Researcher: The target is a blue (type 1) copper domain-containing protein from Alphaproteobacteria: MFLDRRTVTAMLVGLGFSGRAAWAQGKTVDVSMAQSPKMRFVPETVTVKAGDTVKWTNPHNISHTVTFDPSKAATAANAALPAGVEPFDSGAVEEEGTFSHTFTVKGTYKYVCAYHEAMGMVGTVIVT

The starting binder is a nanobody: QVQLVESGGGLVQPGGSLRLSCVDSRSIYNIVQMNWYRQAPGKERELVAALLSGGSTNYADSVKGRFTISRDNAKNTVYLQMRDLKPEDTAVYYCNLLPRDYYGGVPWGQGTQVTVSS

Predicted structure:
């Protein structure tokens, strides 16, 4: 389940030199973009800890989005973010495409596929 | 406002043909993908046809070889040409256009009824 890859590669924990990453590695949790029996995120709700990464994968040739941006949702509440969190969005995730995000601020993050929100394609990430 | 209108449905005998049209009066630039879905009574809405970025197509197995999706950019219209219609094709048909710029969500239209019966 966990991907050992910390792409937020960004930060050095002041170490960054050894051949083995010295980072505190968060877990990676996978979410699939499904089309059958209906357009949805699977699992629809995931719970992660701050520092964990969620990776969305689209194995199908129908494009989707992972949209944590109320201004890009038909119903802003379906993409509601914790206070202080800036909106973010994958753009179109085409066949075999992926989108990853590392969650650092605790709270409940709601998101949509902007293309399929009306069909109920919505999701939740709970960061504890 | 909803600007997406499907038309061209109707009653047709088995083996017949219909061409559905989908018009979006708000010009949508940079369409990533154009889709037709259908929903029969008591069933989930299912993907029927897709015209993808780059021109490739995808069809449900049940309609391959009988249905063709196409686009006329000058008329801002997407078509579904349906041939050799069967009773199991009876459904409300919806088009769905996926813009690259999707501010405010992507709405659905009212759909157009296709009924295939002898």
């Amino acid at each position: 389940m966990f991907l050992d890859r910390r792409t937020v590669t960004a930060m050095l924990v002041g170490l960054g030199f050894s051949g083995r990453a010295a980072w505190a590695q968060g877990k990676t949790v996978d979410v699939s973009m499904a089309q059958s029996p209906k357009m949805r995120f699977v699992p629809e709700t995931v719970t992660v800890k701050a520092g964990d990464t969620v990776k969305w994968t689209n194995p199908h040739n129908i494009s989707h989005t992972v949209t944590f941006d109320p201004s890009k949702a038909a119903t802003a509440a379906n993409a509601a973010l914790p206070a202080g969190v800036e909106p973010f969005d994958s753009g179109a995730v085409e066949e075999e495409g992926t989108f990853s995000h590392t969650f650092t601020v605790k709270g409940t993050y709601k998101y949509v596929c902007a293309y399929h929100e009306a069909m109920g394609m919505v999701g939740t990430v709970i960061v504890t | 406002q909803v600007q997406l209108v499907e038309s061209g449905g109707g009653l047709v005998q088995p083996g017949g043909s219909l061409r559905l049209s989908c018009v979006d009066s708000r010009s949508i630039y940079n369409i990533v993908q154009m889709n037709w879905y259908r929903q029969a009574p008591g069933k989930e809405r299912e993907l029927v046809a897709a015209l993808l970025s780059g021109g490739s197509t995808n069809y449900a197995d049940s309609v391959k070889g009988r249905f063709t999706i196409s686009r006329d950019n000058a008329k801002n219209t997407v078509y579904l040409q349906m041939r050799d219609l069967k009773p199991e094709d009876t459904a409300v048909y919806y088009c769905n256009l996926l813009p690259r710029d999707y501010y405010g969500g992507v709405p659905w239209g009212q759909g157009t009824q296709v009924t295939v019966s002898s």

Where does it sit?

Modeller: On a site made mostly of target loops, including Asn61 to Ser63 and Ala114 to His116, with Ser71, Lys72 and Met119 in helices. Numbering is sequential along each chain, not an antibody scheme. Structures and binding changes alike are computational predictions, not observations.

Researcher: The first round makes the binder substitution Val106→Arg in CDR3, where valine rests against target Tyr115. What happens?

Modeller: It is predicted to bind more weakly than the start, which remains the running best. No reliable pose emerges, so I can only infer that a long, charged side chain suits this aromatic neighbour less well.

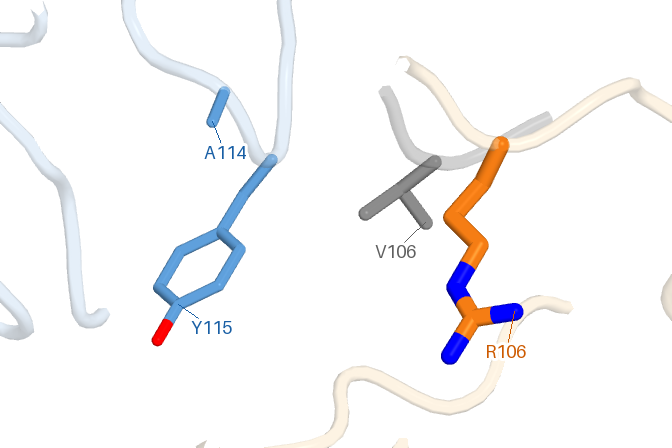
Val106→Arg near target Ala114 and Tyr115, with the old side chain gray, the new one orange and target residues blue. Each close-up shows one of several predicted models, with close polar atoms joined by dashes; the text counts only contacts that most of the models share.

Researcher: And Tyr103→Met, also in CDR3? The tyrosine only grazes target Ser71 and Lys72.

Modeller: It is predicted to be tolerated, without gain, and is not kept. Methionine lies more fully against both residues, but that peripheral contact seems to add little.

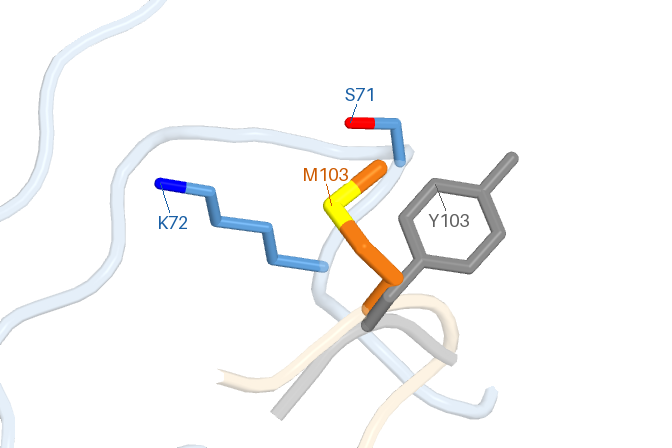
Tyr103→Met beside target Ser71 and Lys72.

Researcher: Val32→Leu lengthens a CDR1 residue touching target Ala92.

Modeller: Predicted binding is about the same, so valine stays. Leucine contacts target Glu94 instead, and binder Arg100 gains a salt bridge to that glutamate, with no net benefit.

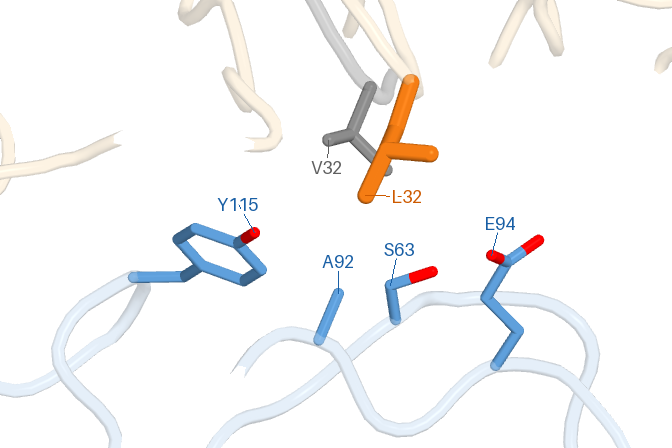
Val32→Leu with target Ser63, Ala92, Glu94 and Tyr115.

Researcher: What about Pro99→Met in CDR3? The proline's backbone hydrogen-bonds to target Tyr115.

Modeller: There is no clear predicted change, and proline remains. Methionine keeps the bond, as a backbone interaction plausibly can with a different side chain, although binder Tyr102 loses contact with target Lys72.

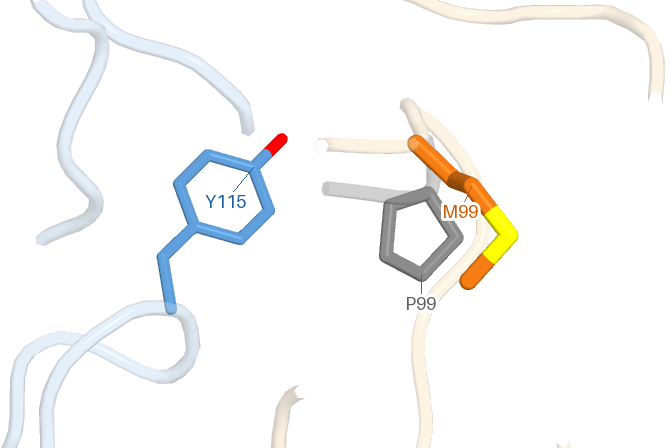
Pro99→Met beside target Tyr115.

Researcher: Next is Gln33→Phe + Gly104→Asp. Gln33, in CDR1, touches target Ile62 and hydrogen-bonds to Ser63, including its backbone. Gly104, in CDR3, makes a backbone-to-backbone bond with target Ser71.

Modeller: The pair is predicted to be damaging and is dropped. The binder adopts a different pose, with Phe33 against target Tyr115 and His116, and Asp104 making no lasting contact. Phenylalanine's ring cannot replace the bonds to Ser63, a possible cause, but either substitution could be responsible.

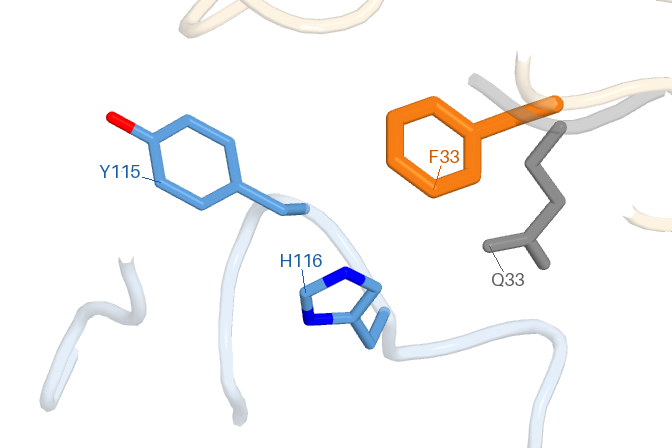
Gln33→Phe near target Tyr115 and His116, with the old binder laid onto the new pose.

Researcher: Then Gly104→Leu alone, at that same link to target Ser71?

Modeller: Predicted binding holds level, so glycine stays. Leucine has no stable partner, and hydrogen bonds are lost from binder Gln33 to target Ser63 and from binder Gly105 to target Lys72. New links may compensate: binder Thr57's backbone to target Asn61, and binder Arg100 to target Glu94.

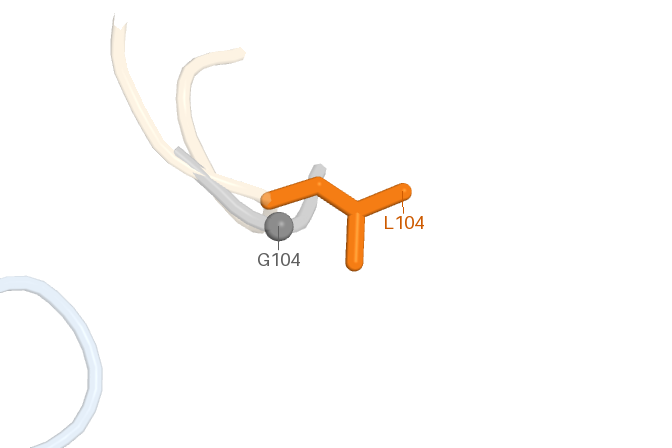
Gly104→Leu, with the old binder laid onto the new pose and no target residue close enough to draw.

Researcher: In CDR2, Asn58 touches and hydrogen-bonds to target Asn61. How does Asn58→Ser fare?

Modeller: It is predicted to be tolerated but not carried forward. Serine keeps the bond while giving up the packing, and binder Pro99 settles against target Tyr115. A smaller polar group apparently suffices.

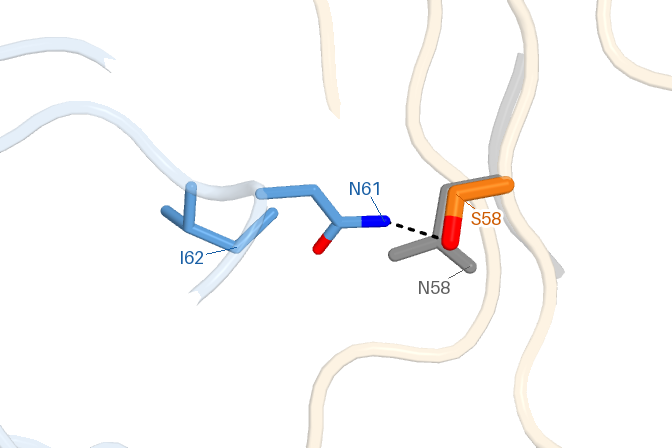
Asn58→Ser with target Asn61 and Ile62.

Researcher: Now Tyr103→Gly + Gly104→Pro, replacing the light touch on target Ser71 and Lys72 and the residue bonded to Ser71's backbone.

Modeller: This is predicted to bind more tightly and becomes the running best. Gly103 brushes target Lys72, Pro104 skims target Ser71 through Ala74, and the backbone bonds from binder positions 104 and 105 disappear. Those contacts don't explain the gain. A flexible glycine beside a rigid proline may favor a useful loop shape, but neither can be credited alone.

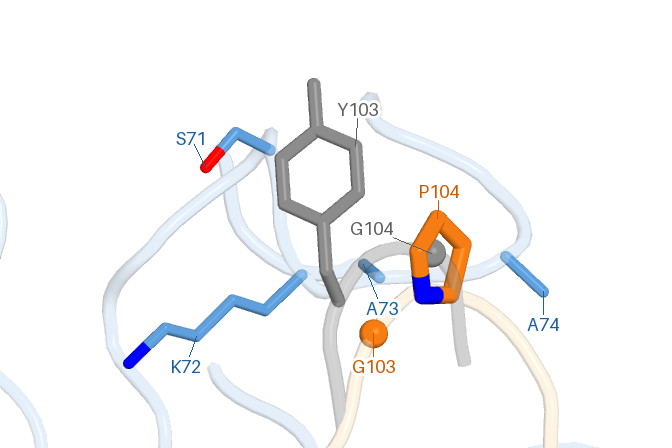
Tyr103→Gly + Gly104→Pro near target Ser71, Lys72, Ala73 and Ala74.

Researcher: On that design, what does Leu98→Pro do? This CDR3 leucine lies against target Tyr115.

Modeller: It brings a large predicted loss, so leucine stays. The complex has no dependable pose. Proline probably sacrifices hydrophobic contact with the ring and may also distort the loop's base.

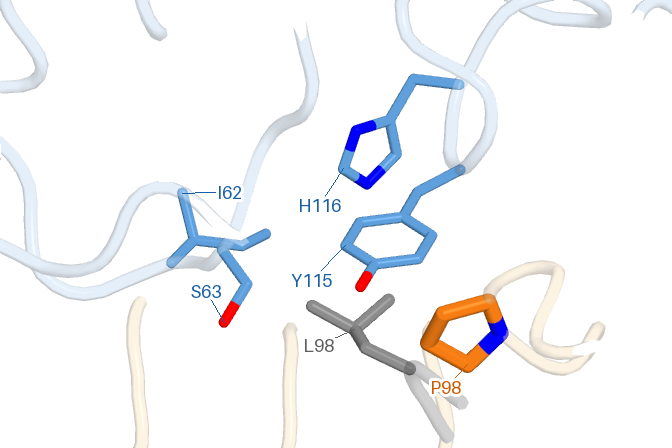
Leu98→Pro with target Ile62, Ser63, Tyr115 and His116.

Researcher: Nearby is Asn96→Val, at the start of CDR3, where asparagine has no regular target partner.

Modeller: Predicted binding hardly moves, and asparagine remains. Valine makes no lasting contact either. The backbone bond between binder Gly105 and target Lys72 returns, apparently contributing little.

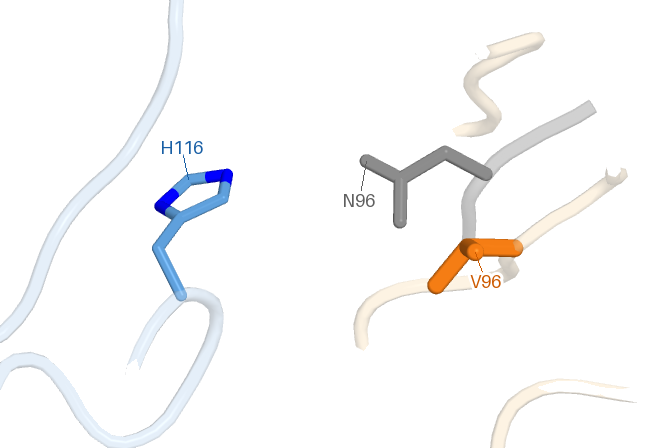
Asn96→Val near target His116.

Researcher: And Ala50→Val + Leu98→Asp? Ala50, in CDR2, does not engage the target, while Leu98 meets target Tyr115.

Modeller: The variant is predicted to bind far worse and is discarded. Its placement is too uncertain to read contacts. A charge replacing leucine against an aromatic ring is a likely problem, consistent with the proline result, though Val50 may contribute.

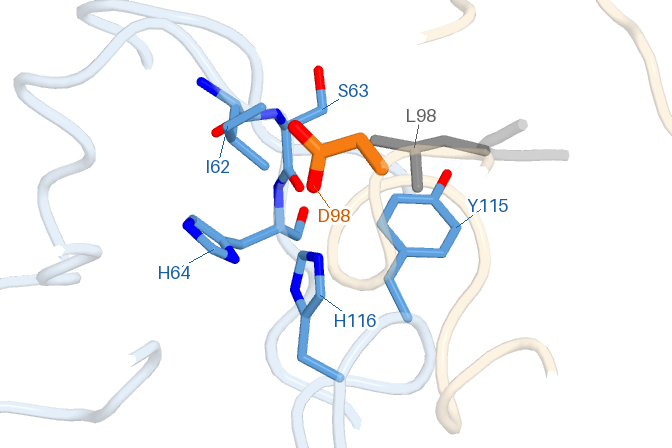
Leu98→Asp near target Ile62, Ser63, His64, Tyr115 and His116, with the variant laid onto the earlier design's pose.

Researcher: Gly54→Arg changes another CDR2 position without a settled target contact.

Modeller: It is predicted to be advantageous and joins the running best. Arginine forms a salt bridge with target Glu94. Its length and positive charge probably let it reach an acidic group that glycine cannot.

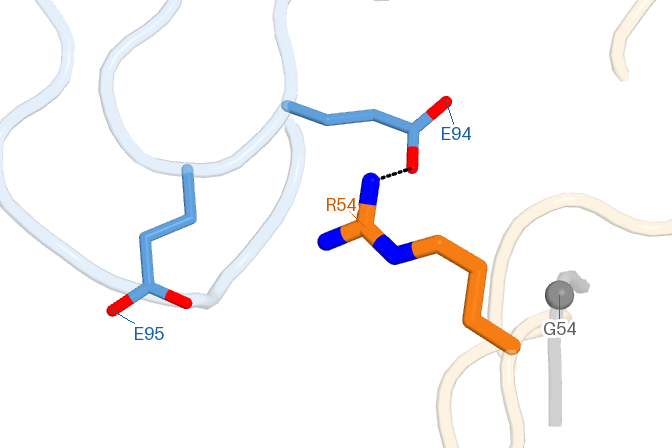
Gly54→Arg with target Glu94 and Glu95.

Researcher: What of Gln33→Glu, where glutamine touches target Ile62 and bonds to Ser63 and its backbone?

Modeller: That is a predicted gain, and it is carried forward. Glutamate makes the same contacts, so they alone don't explain it. A carboxylate may accept those hydrogen bonds more strongly than an amide, while retaining nearly the same shape.

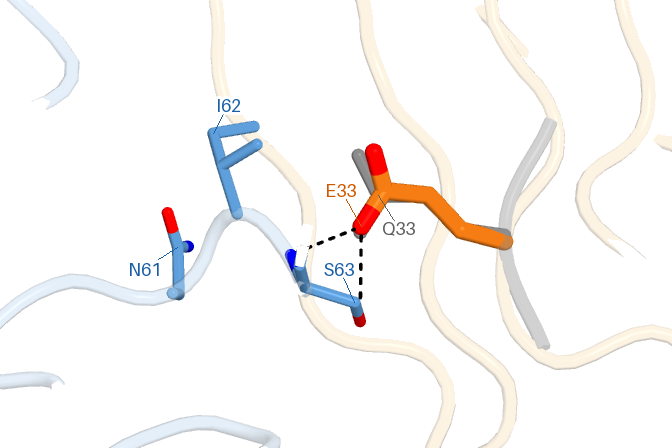
Gln33→Glu with target Asn61, Ile62 and Ser63.

Researcher: Ser53→Ala alters a CDR2 residue that, in the running best, hydrogen-bonds to target Glu94.

Modeller: The predicted effect is neutral, and serine stays. Alanine loses the bond, and binder Val32 trades target Glu94 for Tyr115, while binder Ser56 bonds to target Asn61. The original bond seems dispensable, or is compensated.

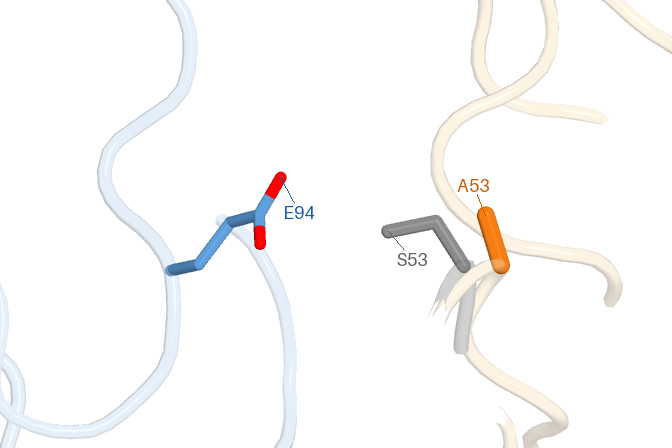
Ser53→Ala beside target Glu94.

Researcher: Then Tyr102→Thr in CDR3. The tyrosine contacts target Thr65, Lys72, Asp89, Gly91, Ala114 and Tyr115, hydrogen-bonding to Asp89 and the Gly91 backbone.

Modeller: It is predicted to bind much more weakly, so tyrosine is retained. Threonine reaches only Ala114. Binder Thr57 loses its backbone bond to target Asn61 and binder Val106 leaves target Tyr115, although binder Arg100 gains a backbone bond to that tyrosine. Threonine has a hydroxyl too, but presumably lacks the reach and ring surface needed here.

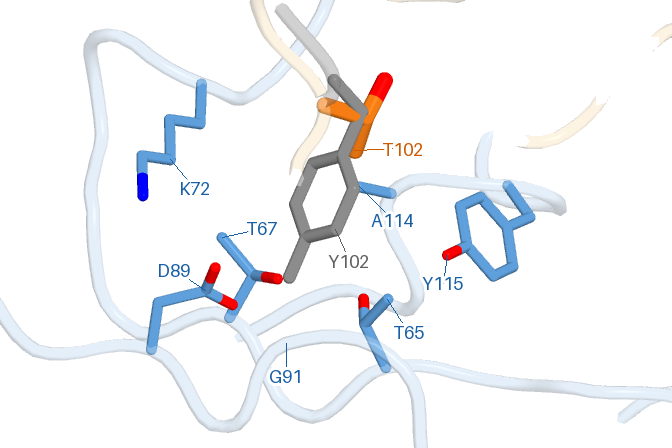
Tyr102→Thr among target Thr65, Thr67, Lys72, Asp89, Gly91, Ala114 and Tyr115.

Researcher: Glu33→Gln + Gly103→Tyr restores two starting residues. Glu33 contacts target Ile62 and bonds to Ser63, while Gly103 just brushes target Lys72.

Modeller: Together they are predicted to be very damaging, and neither is kept. Gln33 retains Ile62 and the bond to Ser63's backbone but loses the other Ser63 bond. Tyr103 leans on target Lys72 and Ala114, while binder Tyr102 loses target Thr65, Lys72 and its bond to Asp89. With Pro104 present, the bulky ring may displace its neighbour. Yet Glu33 was a predicted gain by itself, so Tyr103 cannot take all the blame.

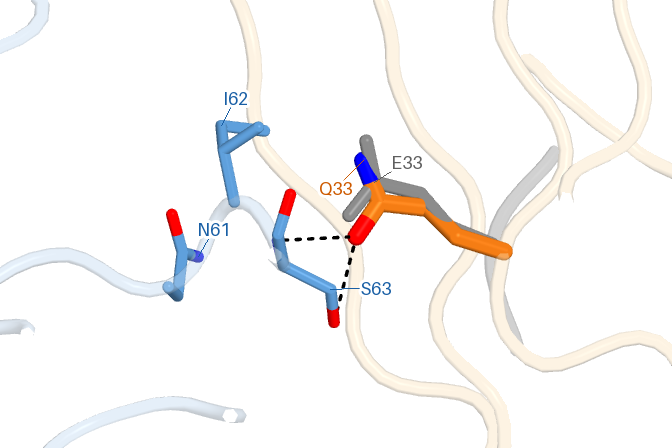
Glu33→Gln with target Asn61, Ile62 and Ser63.

Researcher: And Leu52→Ser in CDR2, where leucine rests against target Asn61?

Modeller: Predicted binding is essentially unchanged, so leucine remains. Serine does not hold that contact, but binder Ser56 gains a hydrogen bond to Asn61, perhaps making up for it.

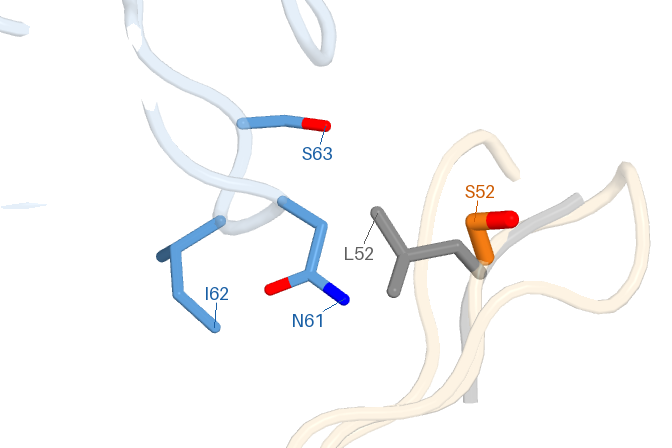
Leu52→Ser with target Asn61, Ile62 and Ser63.

Researcher: Which design comes out best overall?

Modeller: The one carrying Gln33→Glu + Gly54→Arg + Tyr103→Gly + Gly104→Pro. It is predicted to bind far better than the start, with moderate confidence in its interface. Its sequence is: QVQLVESGGGLVQPGGSLRLSCVDSRSIYNIVEMNWYRQAPGKERELVAALLSRGSTNYADSVKGRFTISRDNAKNTVYLQMRDLKPEDTAVYYCNLLPRDYGPGVPWGQGTQVTVSS

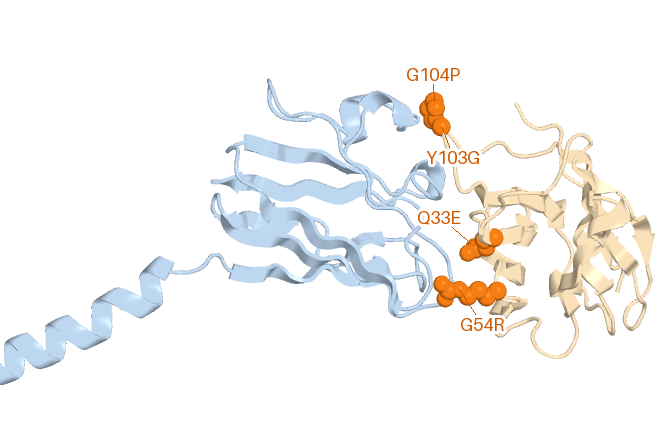
The final complex, with the target pale blue, the binder pale orange and side chains differing from the start as orange spheres.

Researcher: So what does this target want from a binder?

Modeller: The predictions favor a tyrosine at binder position 102, offering broad packing and hydrogen bonds to target Asp89 and Gly91. Around target Tyr115, they favor hydrophobic side chains, Leu98 and Val106. At position 33, glutamate is preferred against target Ile62 and Ser63, and glycine followed by proline suits positions 103 and 104 as a pair.

Positive charge near target Glu94 also appears useful. Arg54 brings a predicted gain, although in the final structure binder Arg100 makes that salt bridge, so the exact pairing is uncertain. Binder framework residues Tyr37, Leu47 and Trp108 cover target Met39, Ile62 and Met119, but their preferences are untested. Positions 32, 52, 53, 58, 96 and 99 each tolerate the alternative tried.

The predictions argue against shrinking Tyr102, putting proline at 98 or arginine at 106, and, less certainly because they come in paired substitutions, aspartate at 98 or phenylalanine at 33. They also disfavor restoring Gln33 and Tyr103 together beside Pro104.